The target is a DUF3224 domain-containing protein from Pseudomonadota.

Target sequence: MRPRWLLLTPLALIAAAAAPERTPMHHATGTFEVKMTPEAQGDAPADGLPTSRMAIAKTFIGGMTGTATGTMLAAGTPQPGHPAGYVAIDQFSGSVDGKAGSFLLLHRGTIDKAGGAELSVIIAPDSGTGALEGIAGTFEIKIEGGKHEYDLAYTLPAA

Starting minibinder: DDDNTKTLSVLAALKNPDMPSDIIVEQLMAELREKYDDVEYEYKKFQLPIGGNVLSVTVTLPKDAPLTANEVLKKAQKLIDEQ

Every outcome here is a prediction drawn from a modelled interface, and the structures, too, were computed rather than measured.

## Trial 1: Helix 2 and strand 3

With Thr58Asp, Ala69Ser and Asn70Gln in the binder, the modelled interface improved. Ala69, on helix 2, had simply rested against the target's Gln41, whereas serine made hydrogen bonds to the target's Asp43. Gln70 preserved a hydrogen bond to the Gln41 backbone, and Asp58 stayed at the fringe. The serine's new bonds may explain the gain, though it was not tested alone. All three mutations entered the working design.

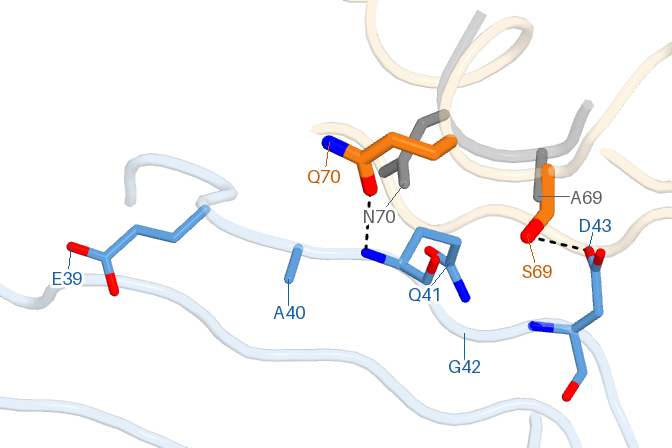
Ala69Ser and Asn70Gln near Gln41 and Asp43, with old side chains in gray, new ones in orange and target residues in blue. Dashes in these pictures mark polar contacts in a single prediction; the description keeps to bonds found in a majority of the models.

## Trial 2: An aromatic ring at position 11

Leu11Phe, Lys44Tyr, Ser69Val and Gln70Asn made the modelled interface deteriorate. On strand 1, phenylalanine reached the target's Pro50 and Thr77 but gave up leucine's contact with Met54. Valine, lacking a hydroxyl, dropped the bonds to the target's Asp43, and the binder's Ser9 lost its backbone bond to Gln41. These losses probably outweighed Tyr44's new contacts with the target's Gln79 and Pro80.

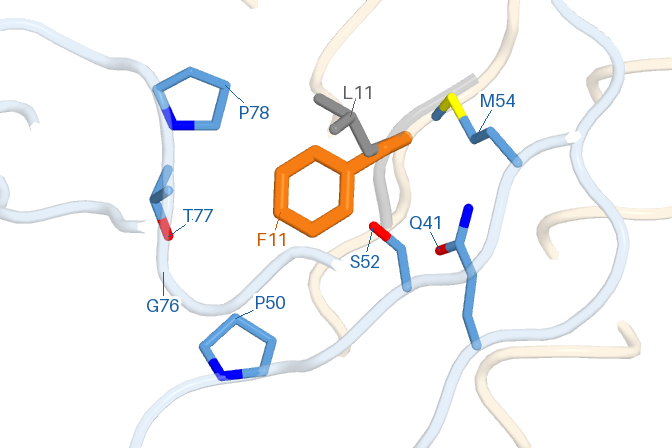
Leu11Phe among the target's Gln41, Pro50, Met54, Thr77 and Pro78.

## Trial 3: A charge in the loop

Val10Ala and Ile50Asp left the modelled interface essentially unchanged. Ile50, in the loop between the binder's strands 2 and 3, had lain against the target's Tyr86 and His107. Aspartate hydrogen-bonded to both, and to Lys58. Meanwhile, Ala10 gave up most of valine's contact with the target's Gln41, so gains and losses may have cancelled. Neither mutation was kept.

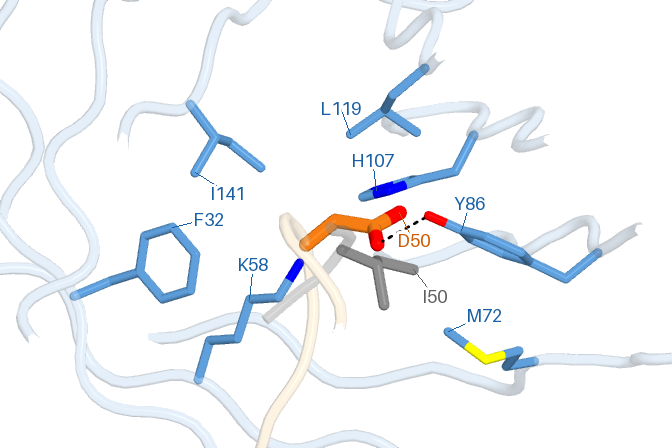
Ile50Asp beside the target's Lys58, Tyr86, His107 and Leu119.

## Trial 4: The same pair with two additions

When Val10Ala and Ile50Asp were joined by Leu11Ile and Gln47Glu, the modelled interface improved. Glu47, on strand 2, kept glutamine's contact with the target's Ile143 and added a hydrogen bond to His148. Asp50 now formed a salt bridge with the target's Lys58 as well as bonding to Tyr86 and His107, while Ile11 retained the Met54 contact.

Comparison with trial 3 suggests that Ile11, Glu47 or both tipped the balance, perhaps partly by seating Asp50 better. All four mutations were carried forward.

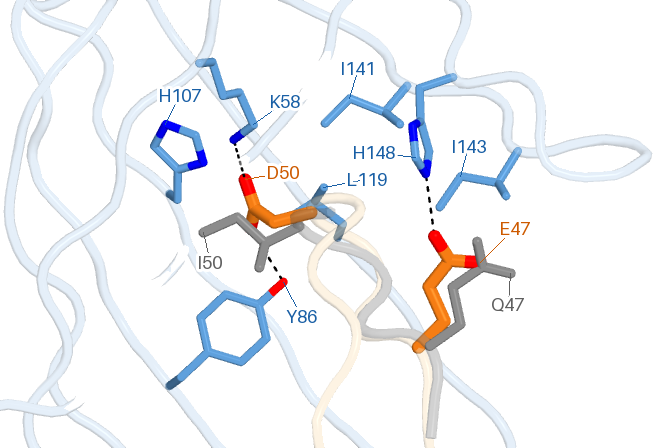
Ile50Asp and Gln47Glu with the target's Lys58, Tyr86, His107, Ile143 and His148.

## Trial 5: Larger rings on two strands

The modelled interface deteriorated sharply with Ile11Tyr and Phe46Trp. Tyrosine hydrogen-bonded to the backbone of the target's Gly76 but, like phenylalanine before it, lost Met54. Tryptophan held on to the target's Ile111 and let go of Pro78. The binder's Asp50 also lost bonds to the target's Lys58 and Tyr86, suggesting that the extra bulk disturbed the fit some distance away.

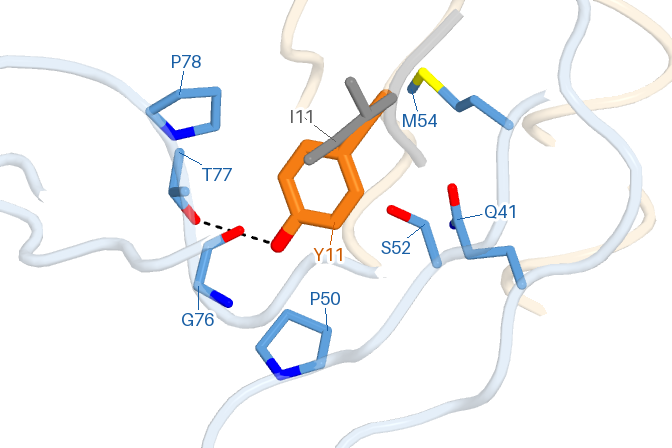
Ile11Tyr near the target's Pro50, Met54 and Gly76.

## Trial 6: Positions 13 and 77

Ala13Ile and Gln77Lys brought a steep deterioration in the modelled interface. The binder's Ala13 had nestled against the target's Met36 and Pro38, and its Gln77 had also met Pro38. The variant could not be placed reliably, so its contacts are unknown. Isoleucine may have crowded a space suited to a methyl group, or lysine's charge may have been unwelcome beside the proline.

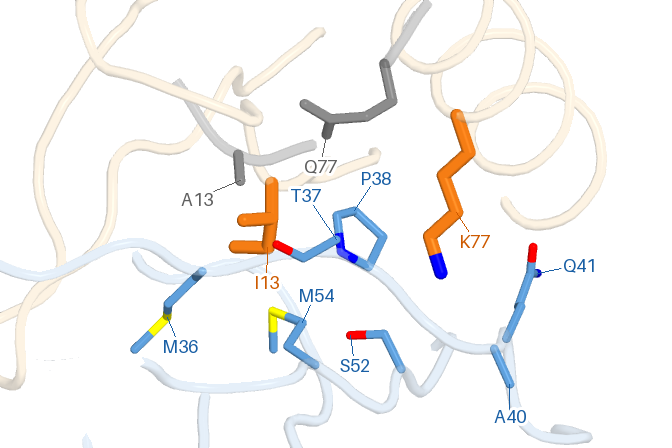
Ala13Ile and Gln77Lys around the target's Met36 and Pro38.

## Trial 7: Two leucines and a glycine

After Leu48Val, Gly52Asn and Leu73Phe, the modelled interface deteriorated badly, and the binder's position became uncertain. Its Leu48 had reached the target's Met36 and Met72, its Leu73 had covered Pro38 and Gln41, and its Gly52 had grazed Val34 and Met36. Shortening one leucine, enlarging the other or replacing the flexible glycine could each have spoiled the fit.

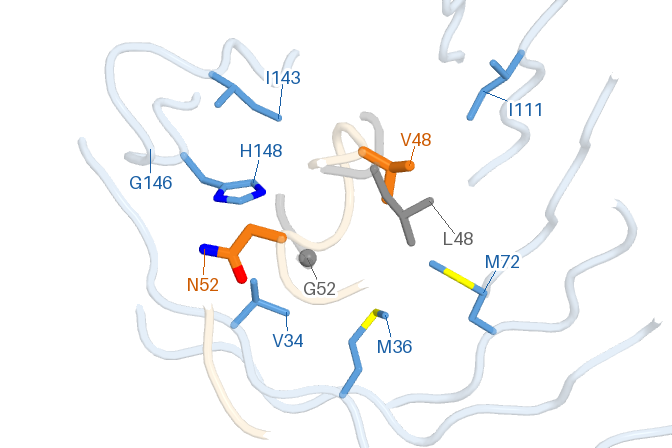
Leu48Val and Gly52Asn near the target's Val34, Met36 and Met72.

## Trial 8: The loop proline and three other sites

Combining Phe46Leu, Pro49His, Val57Ala and Ser69Asn caused a large deterioration in the modelled interface, with no trustworthy binding arrangement. The binder's Pro49 had sat against the target's Tyr86, Ala117 and Leu119, a mostly nonpolar patch that may suit proline better than histidine. However, Phe46 and Ser69 had also made close contacts, unlike the peripheral Val57, so the cause remained unresolved.

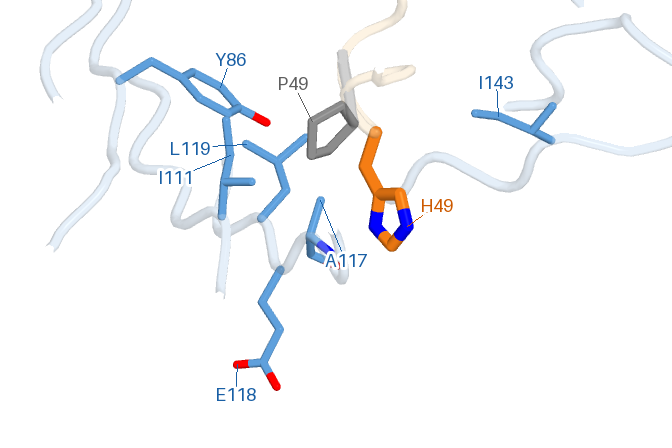
Pro49His beside the target's Tyr86, Ala117 and Leu119.

## Trial 9: Positions 9 and 51

Ser9Val and Gly51Ser were introduced together, and the modelled interface deteriorated markedly. Valine stayed against the target's Pro50 and reached Thr77, but the backbone bond to Gln41 vanished. Ser51 met the target's Met36, while the binder's Leu48 lost that contact and its Glu47 no longer bonded to His148. Even a small side chain at position 51 may have displaced its neighbours.

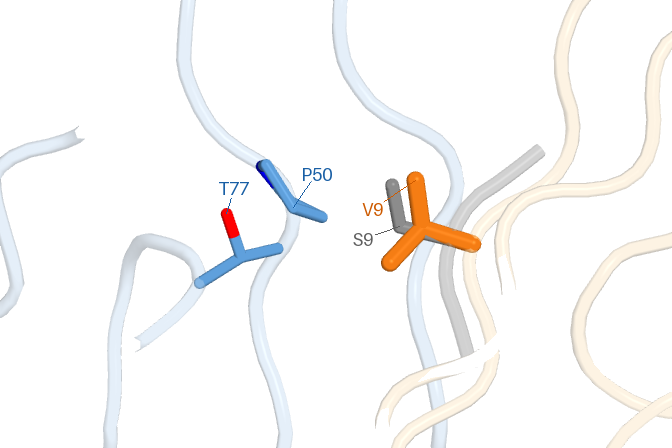
Ser9Val next to the target's Pro50 and Thr77.

## Trial 10: Two serines and two outlying sites

With Ser9Thr, Glu42Gln, Ser56Asp and Gln77Met, the modelled interface deteriorated severely. The binder shifted on the target. Ser56, on strand 3, had hydrogen-bonded to the target's Gln79, whereas aspartate bonded to the His82 backbone. Both Thr9 and Ile11 lacked the earlier backbone bonds to the target's Gln41. Met77 gained contacts with the target's Glu39 and Ala40, apparently too little to compensate, and Gln42 contributed no lasting contact.

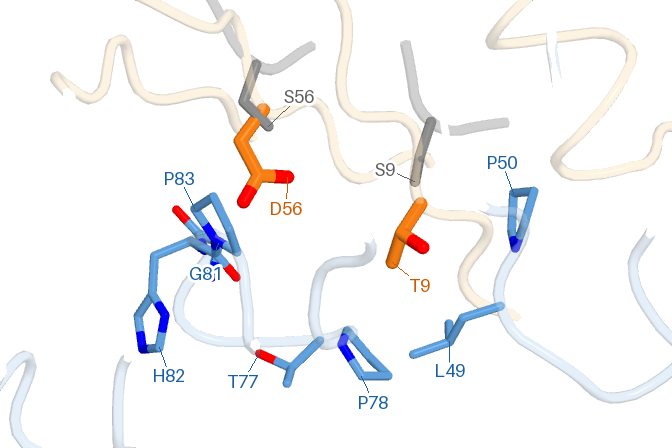
Ser56Asp and Ser9Thr near the target's Pro50, Pro78, Gly81 and His82.

## Trial 11: Tryptophan on strand 3

Ala10Asn, Lys44Ser, Gly52Thr and Ser56Trp led to a major deterioration of the modelled interface. The binder's Lys44 and Ser56 had both engaged the target's Pro78 and Gln79, while its Ala10 and Gly52 had made only glancing contacts. Tryptophan might not fit where serine had, but without a dependable structure for the variant, that remained a guess.

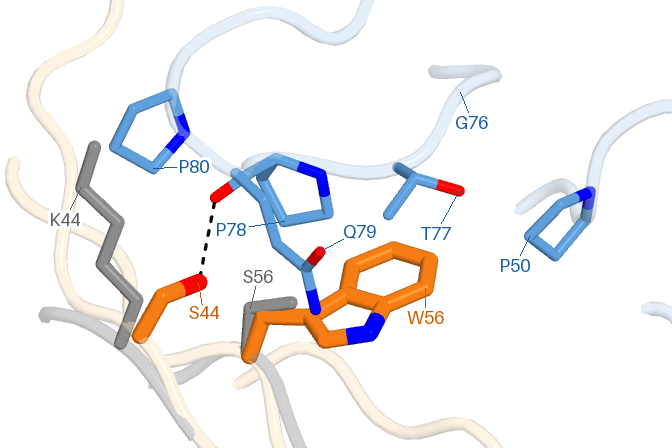
Ser56Trp and Lys44Ser by the target's Pro78, Gln79 and Pro80.

## Trial 12: Two conservative swaps

Glu47Gln and Asp50Glu were made, and the modelled interface deteriorated. Gln47 still hydrogen-bonded to the target's His148, and Glu50 kept the Lys58 salt bridge and side-chain bonds to Tyr86 and His107. However, aspartate's backbone-mediated bonds to Lys58 and Tyr86 disappeared, as did the contact between the binder's Pro49 and Tyr86. Glutamate's extra carbon may have nudged the loop outward, although the lost charge at position 47 could also have mattered.

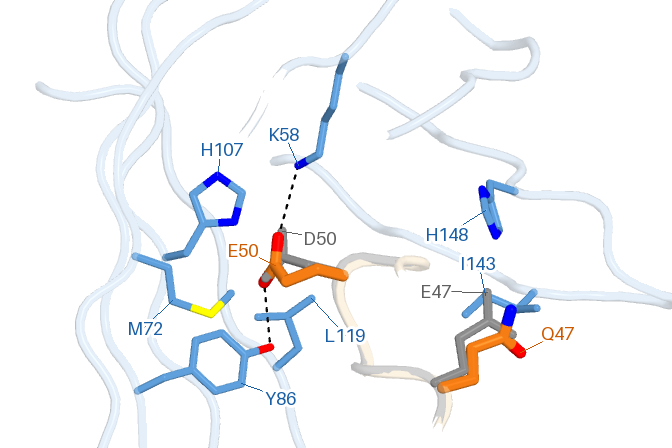
Asp50Glu and Glu47Gln with the target's Lys58, Tyr86, His107 and His148.

## Trial 13: Either side of Asp50

The modelled interface deteriorated greatly under Leu8Val, Pro49Tyr, Gly51Ala and Leu73Glu, leaving the docking in doubt. Leu8 had only skimmed the target, but Pro49 and Gly51 flanked the binder's Asp50 and may have shaped its loop. Glutamate also put a charge where leucine had lain against the target's Pro38. The individual effects could not be separated.

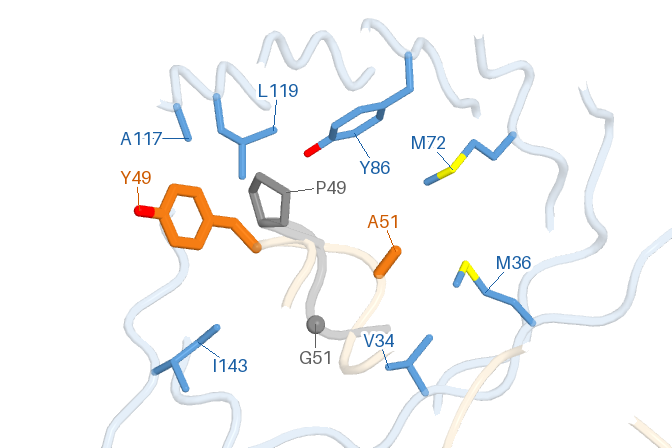
Pro49Tyr and Gly51Ala near the target's Val34, Tyr86, Ala117 and Leu119.

## Trial 14: Arginine at position 44

With Ala12Leu, Lys44Arg and Gln70Asp, the modelled interface deteriorated. Arginine traded lysine's hydrogen bond to the target's Pro78 backbone for one to Gln79, and the binder's Ser56 lost its contacts with both residues. Arginine may therefore have competed with the serine for Gln79. Leu12 remained marginal, and Asp70 maintained the bond to the target's Gln41 backbone.

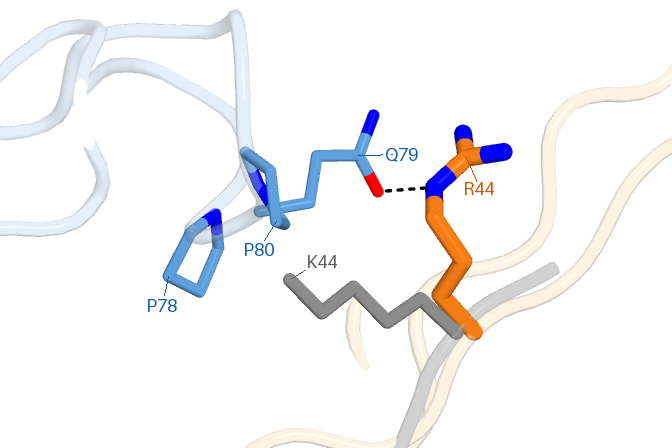
Lys44Arg alongside the target's Pro78, Gln79 and Pro80.

## Trial 15: Alanine at position 44

Lys44Ala and Leu67Ile improved the modelled interface. Alanine gave up the hydrogen bond to the target's Pro78 but still touched Gln79, and the binder's Ile11 gained contact with Pro78. Neither residue at position 67 engaged the target consistently. Removing the long lysine may have let this target loop settle closer, though the contacts only partly explain the result. Both mutations joined the working design.

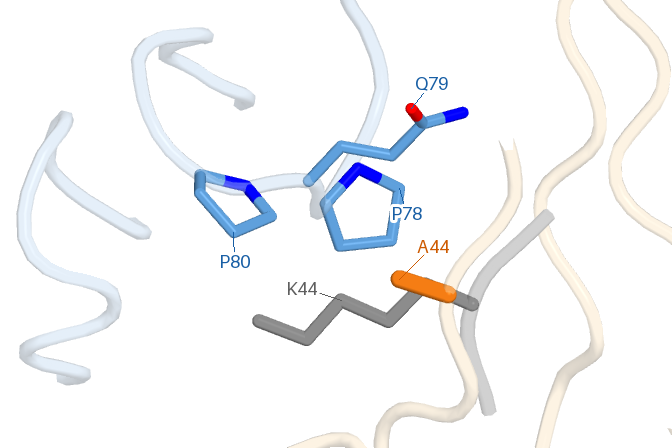
Lys44Ala alongside the target's Pro78, Gln79 and Pro80.

## Trial 16: Around the target's Gln41

Ile11Ala, Ser69Leu and Gln70Met produced a sharp deterioration in the modelled interface. Alanine kept the backbone bond to the target's Gln41 but reached neither Met54 nor Pro78. Leu69 and Met70 both leaned on Gln41, yet lost their predecessors' hydrogen bonds to the target's Asp43 and Gln41. The binder's Ser9 lost its bond to Gln41 too. Nonpolar contact seemed a poor substitute for this polar network.

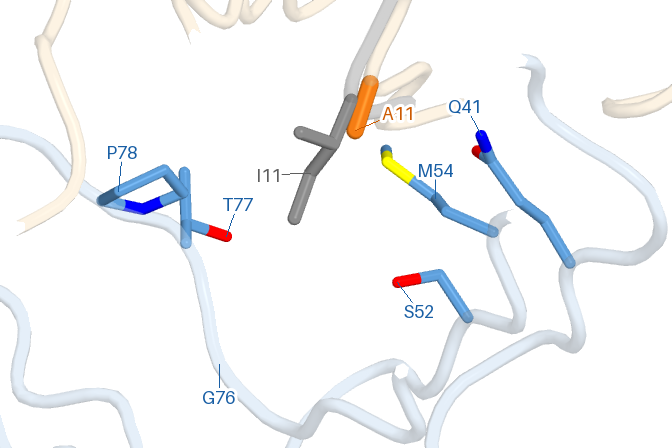
Ile11Ala among the target's Gln41, Met54 and Pro78.

## Trial 17: Four lightly touching positions

Following Ala10Val, Ala12Ser, Tyr43Pro and Gly51Arg, the modelled interface deteriorated heavily, and no credible placement emerged. All four original binder residues had merely brushed the target, so their contacts explain little. Proline may have disrupted strand 2, or arginine may have been too large for glycine's spot near the target's Val34 and Met36.

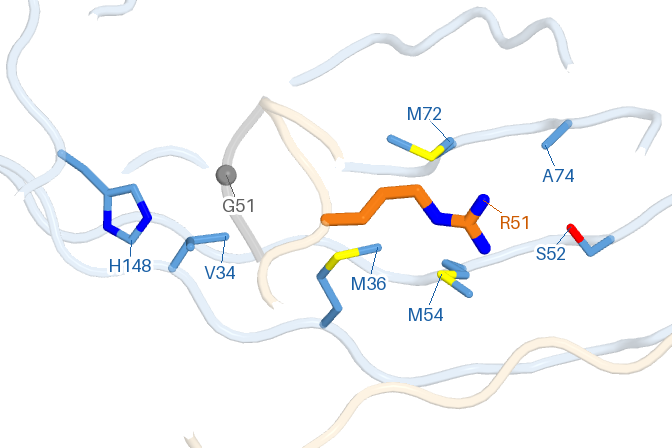
Gly51Arg near the target's Val34, Met36 and His148, with the variant overlaid on the earlier design's pose.

## What the target wants from a binder

The best design came from trial 15, combining the mutations of trials 1, 4 and 15. Its modelled interface was confidently predicted and greatly improved over the start.

Final minibinder: DDDNTKTLSAIAALKNPDMPSDIIVEQLMAELREKYDDVEYEYAKFELPDGGNVLSVDVTLPKDAPITSQEVLKKAQKLIDEQ

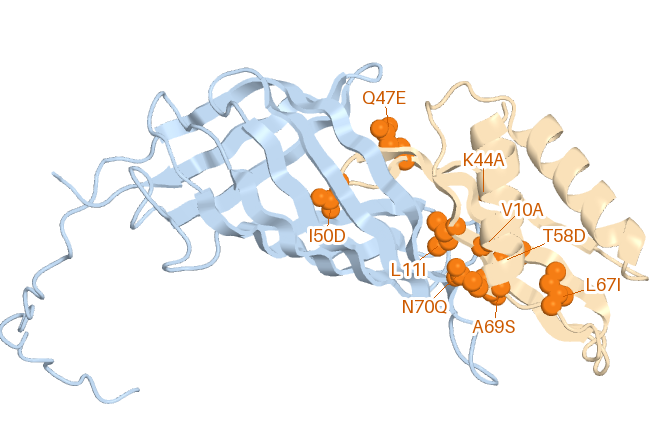
The final complex, with the target in pale blue, the binder in pale orange and side chains that differ from the start as orange spheres.

Most mutations were tested in groups, so these preferences are inferences. Around the target's Gln41 and Asp43, the predictions favor a hydrogen-bond network built from the binder's Ser9, Ile11, Ser69 and Gln70. Position 11 appears to need a medium-sized aliphatic side chain that reaches the target's Met54, which neither alanine nor the aromatic rings did.

At the target's Lys58, Tyr86 and His107, the predictions favor a short acid, the binder's Asp50, flanked by Pro49 and Gly51, with Glu47 reaching the target's His148. Beside the target's Pro78 and Gln79, they favor the binder's small Ala44 and hydrogen-bonding Ser56. The binder's Ala13, Phe46, Leu48 and Leu73 supply nonpolar contact with the target's methionines and prolines.

The predictions argue against nonpolar residues at binder position 69, bulk at 13 and 56, and replacing Pro49 or the glycines at 51 and 52.